Scientist: The target is an FCP1 homology domain-containing protein from Gammaproteobacteria: MGPLPSIHVVLFLDFDGVVHKCQNESFERMHLIERLLDASPSMFIVISSSWRECGSITYLKSLFRSPYRDRVIGATPSLYLPSGSIGVRAAECEDFVTRHKVKAFICLDDDATLFPPEYPHLFRTDYYTGVNEKDLTDLIARYNVLMTRFY

The starting nanobody is: EVQLQASGGGFVQPGGSLRLSCAASGSSDDLNAVGWFRQAPGKEREFVSAIIRVIIELSYYADSVKGRFTISRDNSKNTVYLQMNSLRAEDTATYYCAPPIRRGNPNDDGYWGQGTQVTVSS

Backbone model:
């Protein structure tokens, strides 16, 4: 894959409480992320999950089925901040945004404490279910709004 | 390369105050995330405070300094300050400013620079 000049929307993807219920590690909701990517051709994934601290990017990409691995383009940095820091996930995501000049992005995450209050880029899932069908519909709509606004 | 320079250390009596400065000599983006760290002789380097700005400005403090230290930013001077009040002997250390970024190994010495000494004694 050559350079990624056609990346229009970045999805910062958390795992626990998003791609599966709680921390059960089943990845049972990953099929909804796959359907989101199918419906959103210019959306690319950057891993924001704490899982990125324990695994290589090659390993993290292997968690996706083969047709979708090329849609995973990186991971956010980890900021050295004390335990319980409010807004830390937002800061990690926005560091990526600034360094790579990202115009449009969505943070898909269940934990609002990792973000400033009413953070406009947060799409919050229910920790106990993970992403669901209504979320998928709403995420596709948000992708289309971002495409219209910035492209 | 990050180019952050810490200054403003000195000698102070317990209960006294000092203000440390962290000046960026490069791009204004160098001030988007600045952390203060300190290291006393024979101890590991520890986090003190951080200020991070992207959409909104967020400030962070270690529990040991909350209520006594205040971090702030002056964009017109491209400088971050650490105001240290009610100083204690336990605050004696070399203070460093650096981006608070970890990439699985926090011992990257390229970010630490020379630091500035703070000594709190009677």
């Amino acid at each position: 894959m050559g350079p990624l000049p056609s990346i229009h929307v970045v999805l910062f993807l958390d795992f626990d409480g998003v791609v599966h219920k709680c921390q059960n590690e089943s990845f049972e909701r990953m099929h909804l992320i796959e359907r989101l990517l199918d419906a959103s051709p210019s959306m690319f994934i950057v891993i924001s999950s704490s899982w990125r601290e324990c695994g290589s990017i090659t390993y993290l990409k292997s968690l996706f089925r083969s047709p979708y691995r090329d849609r995973v383009i990186g991971a956010t940095p980890s900021l050295y901040l004390p335990s319980g820091s409010i807004g830390v996930r937002a800061a990690e995501c926005e560091d990526f945004v600034t360094r790579h000049k990202v115009k449009a992005f969505i943070c898909l995450d269940d934990d609002a404490t990792l973000f400033p209050p009413e953070y406009p880029h947060l799409f919050r899932t229910d920790y106990y279910t993970g992403v669901n069908e209504k979320d998928l519909t709403d995420l596709i709509a948000r992708y289309n709004v971002l495409m219209t606004r910035f492209y | 390369e990050v180019q952050l320079q810490a200054s403003g250390g000195g000698f102070v009596q317990p209960g006294g105050s000092l203000r440390l400065s962290c000046a960026a000599s490069g791009s204004s983006d160098d001030l988007n995330a600045v952390g203060w760290f300190r290291q006393a002789p024979g101890k590991e380097r520890e986090f003190v405070s951080a200020i991070i700005r992207v959409i909104i400005e967020l400030s962070y403090y270690a529990d040991s300094v909350k209520g006594r230290f205040t971090i702030s930013r002056d964009n017109s001077k491209n400088t971050v300050y650490l105001q240290m009040n009610s100083l204690r002997a336990e605050d004696t250390a070399t203070y460093y400013c650096a981006p608070p970024i970890r990439r699985g190994n926090p011992n990257d010495d390229g970010y630490w620079g020379q630091g500035t000494q703070v000594t709190v004694s009677s």

Numbering each chain sequentially, where do they meet?

Colleague: Mainly at the target's loop around S78 to P82 and a helical stretch including A91 and E94. The binder's CDR3 pairs with that loop's backbone, while its F47, I52 and Y60 gather around target L81. Structures and outcomes here are computed, not measured, with each substitution's effect inferred from how a prediction model rates the interface.

Scientist: What does I52->Y/R102->W do, in CDR2 and CDR3?

Colleague: It comes out far behind the start in the prediction. Binder I52 originally lies against target L81 and A91, and binder R102 against target S78 and Y80. The candidate cannot be placed reliably. Crowding by the rings is plausible, but neither substitution can be singled out.

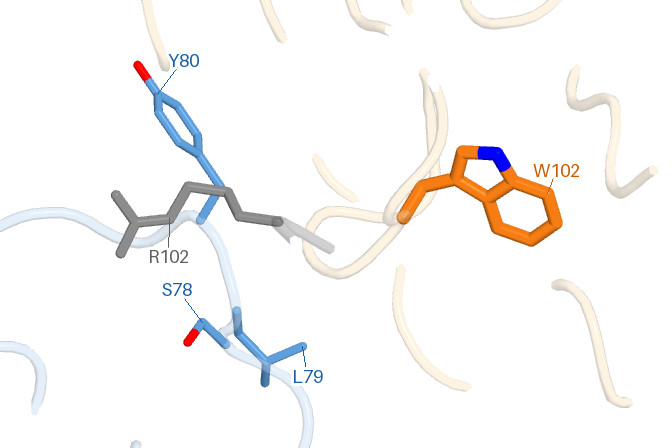
R102->W overlaid on the earlier pose near target S78, L79 and Y80, with the old side chain gray, the new orange and target residues blue. Throughout, dashed lines are the polar contacts of just the one model drawn; the text follows the consensus of the predictions, so the two can differ.

Scientist: And A50->W, in CDR2?

Colleague: That also falls far behind. Alanine just grazes target L81, and tryptophan leaves no dependable binding arrangement, suggesting there is little room here.

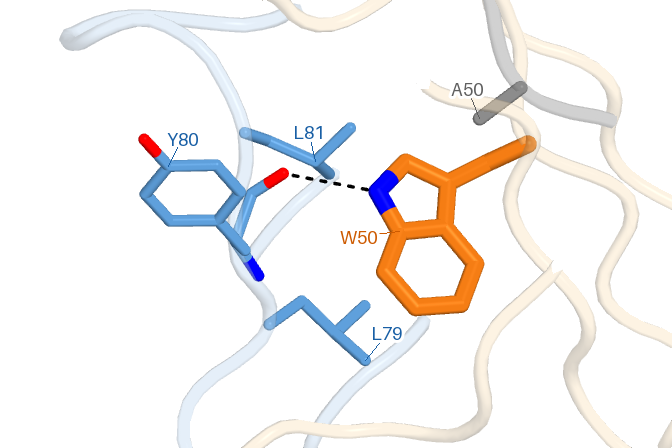
A50->W beside target L79, Y80 and L81.

Scientist: How does P100->A/R102->A fare in CDR3?

Colleague: It comes out about level, so the start remains the current lead. The alanines keep the backbone hydrogen bonds to target Y80 and S78, respectively. Position 102 loses its packing against target S78, while binder I52, Y60 and I101 gain contacts, perhaps compensating.

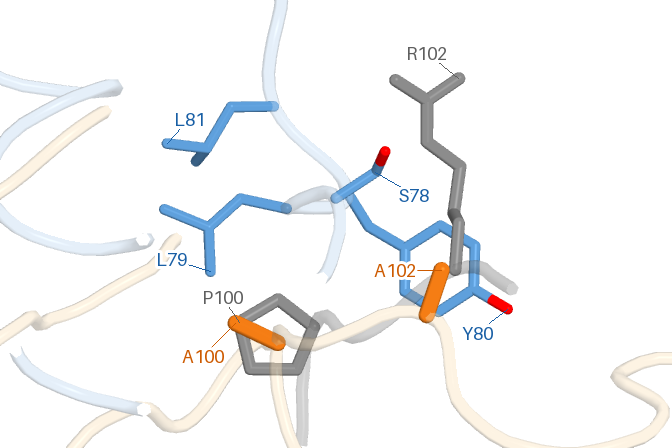
P100->A/R102->A along target S78 to L81.

Scientist: What about V54->N/R103->D, in CDR2 and CDR3?

Colleague: Roughly a tie, and neither is kept. Asparagine preserves valine's contact with target E94 and adds a hydrogen bond to target T98. Aspartate removes a positive charge near target R99 but finds no steady partner. Both look helpful, so the contacts don't explain the tie.

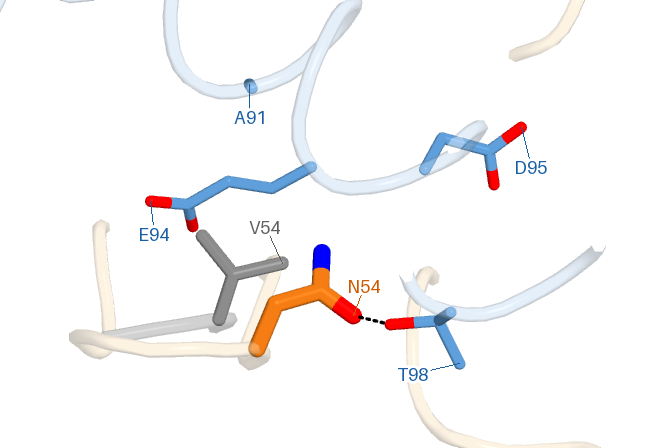
V54->N near target A91, E94, D95 and T98.

Scientist: And V54->A?

Colleague: This candidate comes out ahead and becomes the current lead. Valine presses against target E94, whereas alanine only brushes target A90, A91, E94 and P116. A smaller side chain may let CDR2 settle more comfortably against the helix.

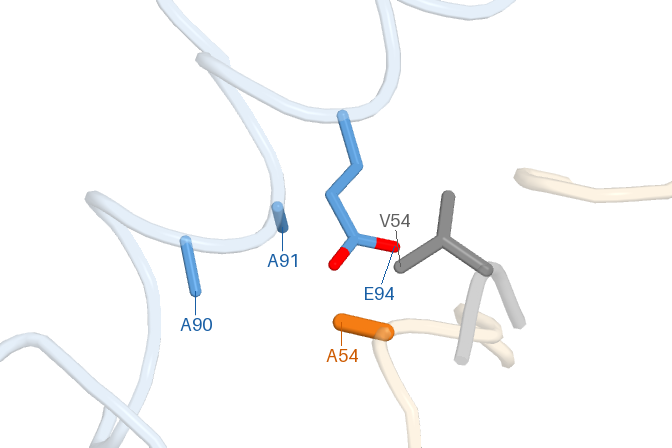
V54->A beside target A90, A91 and E94.

Scientist: What happens with N32->L, in CDR1?

Colleague: The prediction puts it behind the current lead. Leucine rests against target T98, which asparagine hardly reaches. Despite that added contact, a hydrophobic side chain probably suits this polar stretch poorly.

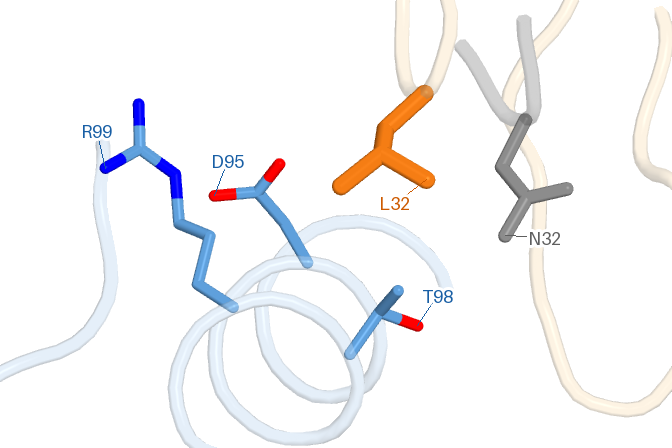
N32->L near target D95, T98 and R99.

Scientist: Back in CDR3, P100->K?

Colleague: It lands far behind. Proline's backbone hydrogen-bonds to target Y80, but the lysine candidate has no trustworthy placement. A long, flexible, charged residue may disturb the loop shape supporting that bond.

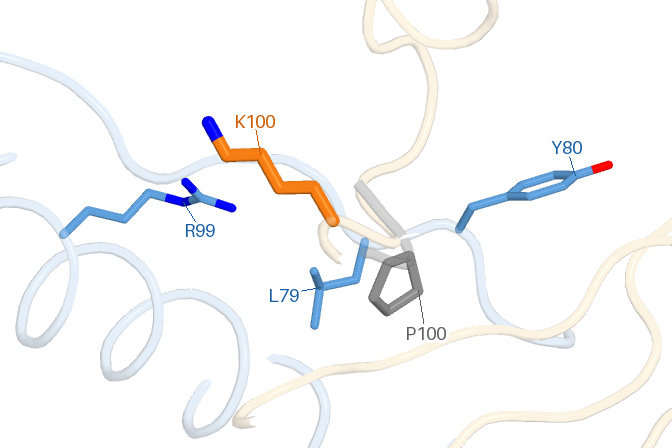
P100->K overlaid on the earlier pose near target L79, Y80 and R99.

Scientist: And P100->V?

Colleague: Valine comes out behind. The backbone bond to target Y80 survives, binder I101 gains contacts, and binder R103 forms a salt bridge with target D95. Those changes don't account for the setback; proline's rigidity may be what is missing.

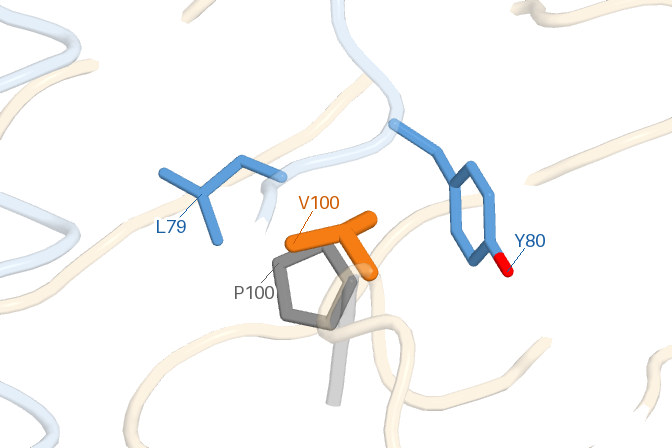
P100->V beside target L79 and Y80.

Scientist: What does A33->N do in CDR1?

Colleague: It comes out ahead, joining V54->A in the current lead. Alanine has no consistent target contact, while asparagine hydrogen-bonds to target D95. Its amide seems to provide the reach and the donor that this carboxylate can use.

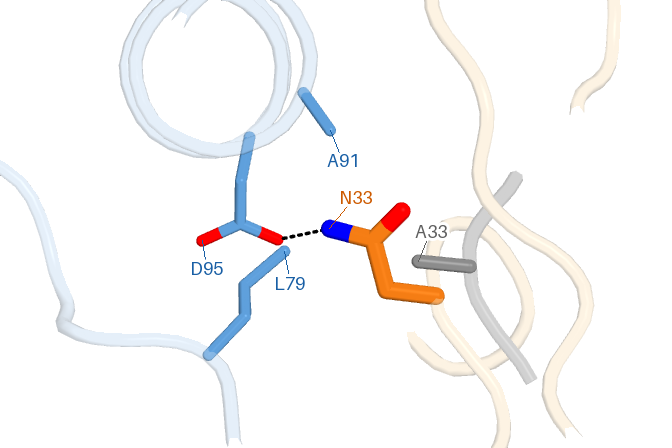
A33->N near target L79, A91 and D95.

Scientist: How about R102->G, in CDR3?

Colleague: That one falls behind. In the current lead, arginine makes a salt bridge with target E53, a backbone hydrogen bond with target S78, and packing contacts with target S78 and Y80. Glycine merely skims those last two. Since alanine kept the backbone bond in the earlier pair, glycine's flexibility may add to the cost of losing the side chain.

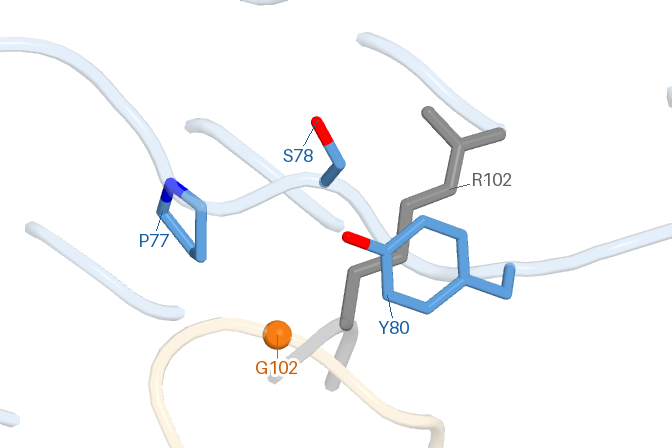
R102->G near target P77, S78 and Y80, with the old binder overlaid on the new pose.

Scientist: And P100->A by itself?

Colleague: It is behind in the prediction. As with valine, the backbone bond to target Y80 persists and binder I101 and R103 gain contacts, again suggesting that proline's shape matters. The earlier tie included R102->A and had a different background, so it didn't establish that proline is dispensable.

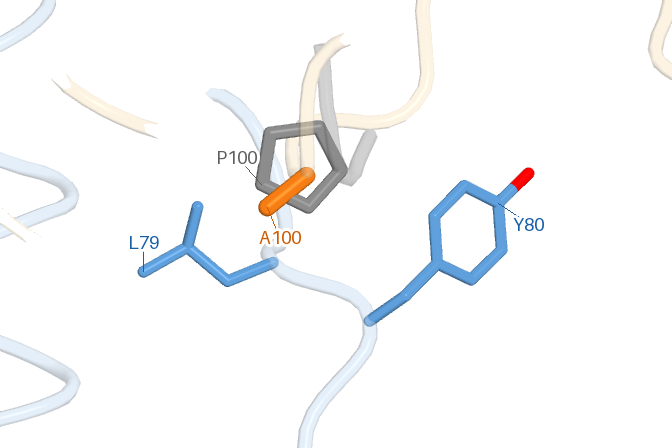
P100->A beside target L79 and Y80.

Scientist: What about A50->F, in CDR2?

Colleague: Phenylalanine comes out behind. It makes fuller contact with target L81 than alanine does, but binder F47 and Y60 lose their hold on that leucine, and binder L58 leaves target G87. Despite gains elsewhere, the ring appears to displace useful neighbours, consistent with the tryptophan result.

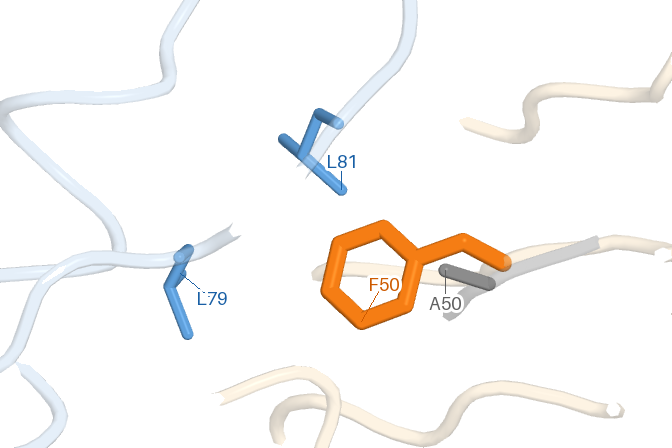
A50->F beside target L79 and L81.

Scientist: How does I52->L/R53->G fare in the same loop?

Colleague: It comes out far ahead, and both substitutions enter the current lead. Leucine sits against target L79, L81 and A91, as isoleucine does, and glycine, like arginine, only grazes target A91 and E94. The differences lie elsewhere: binder D29 gains hydrogen bonds to target T98 and R99, while binder F37 and I55 lose contact with target Y80 and Y119, respectively. Altered branching and a freer backbone may let the loops reseat, but neither substitution can take the credit alone.

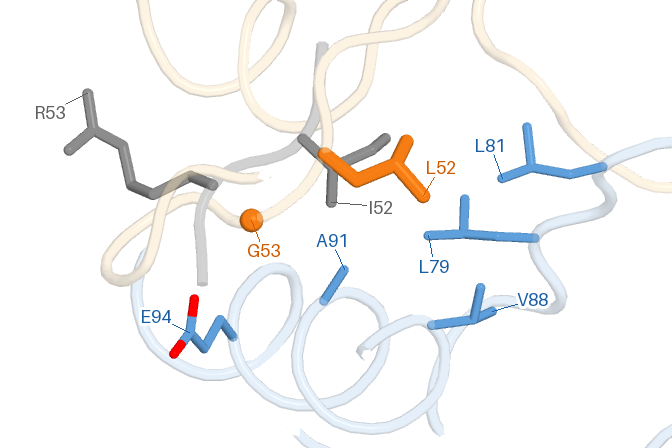
I52->L/R53->G near target L79, L81, V88, A91 and E94.

Scientist: And N33->F, in CDR1?

Colleague: The prediction places it far behind. Asparagine now lies against target L79, while phenylalanine contacts target P77, L79, A91, E92 and D95. However, binder D30 loses its salt bridge to target R99, and binder A54 its backbone hydrogen bond to target E94. A bulky ring beside acidic residues may push the polar contacts out of alignment.

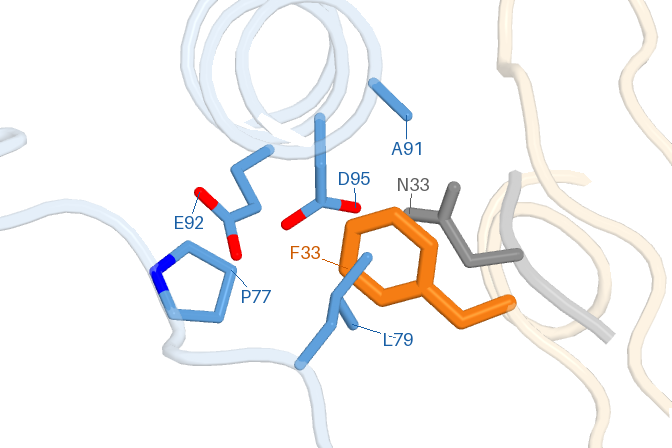
N33->F among target P77, L79, A91, E92 and D95.

Scientist: What does N32->G/I56->V do, across CDR1 and CDR2?

Colleague: This pair comes out far behind. Glycine gives up asparagine's hydrogen bonds to target D95 and T98. Valine keeps isoleucine's contact with target P116 but loses those with target E94 and Y119, including a backbone hydrogen bond to the glutamate. Binder D29 also loses its hydrogen bonds to the helix. New contacts elsewhere apparently don't compensate, and either substitution could be responsible.

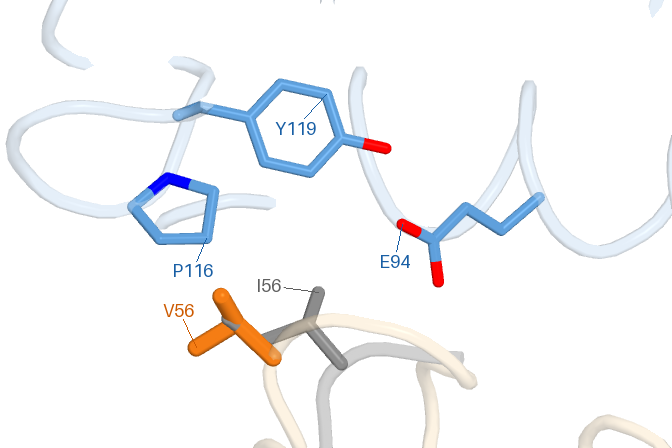
I56->V near target E94, P116 and Y119.

Scientist: Which design is best overall?

Colleague: The one carrying A33->N/I52->L/R53->G/V54->A, which comes out far ahead of the start and has a confidently predicted interface: EVQLQASGGGFVQPGGSLRLSCAASGSSDDLNNVGWFRQAPGKEREFVSAILGAIIELSYYADSVKGRFTISRDNSKNTVYLQMNSLRAEDTATYYCAPPIRRGNPNDDGYWGQGTQVTVSS

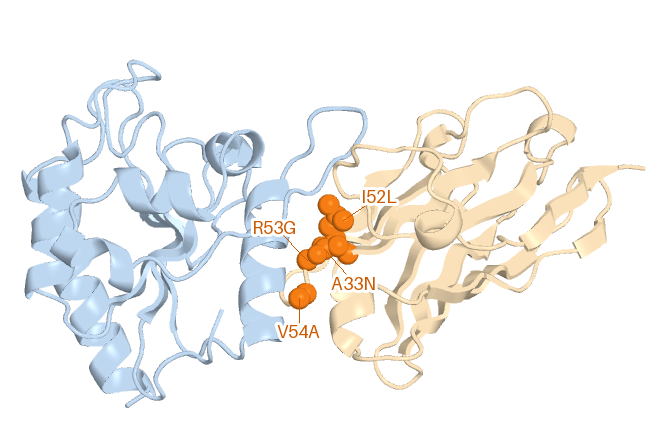
The final complex, with the target pale blue, the binder pale orange and side chains differing from the start as orange spheres.

Scientist: So what does this target want from a binder?

Colleague: The predictions favor hydrophobic cover for target L81 from binder F47, L52 and Y60, alongside backbone pairing with target Y80 and S78. For that pairing they prefer rigid proline at binder position 100, and arginine over glycine at 102, where it also reaches target E53.

Along the helix, they favor polar CDR1 side chains: binder D29 and N32 hydrogen-bond to target T98, the latter also to target D95, and binder D30 pairs with target R99. Asparagine is the preferred residue of those tried at binder position 33. In CDR2, they favor leucine at 52 together with glycine at 53, and a small alanine at 54. The backbone of binder residues 54 to 56 then bonds to target E94, with binder I56 reaching target P116 and Y119.

They disfavor aromatic bulk at binder positions 33 and 50, leucine at 32, and especially lysine among the replacements at 100. Extra contact at one position can still leave a design behind when its neighbours lose theirs.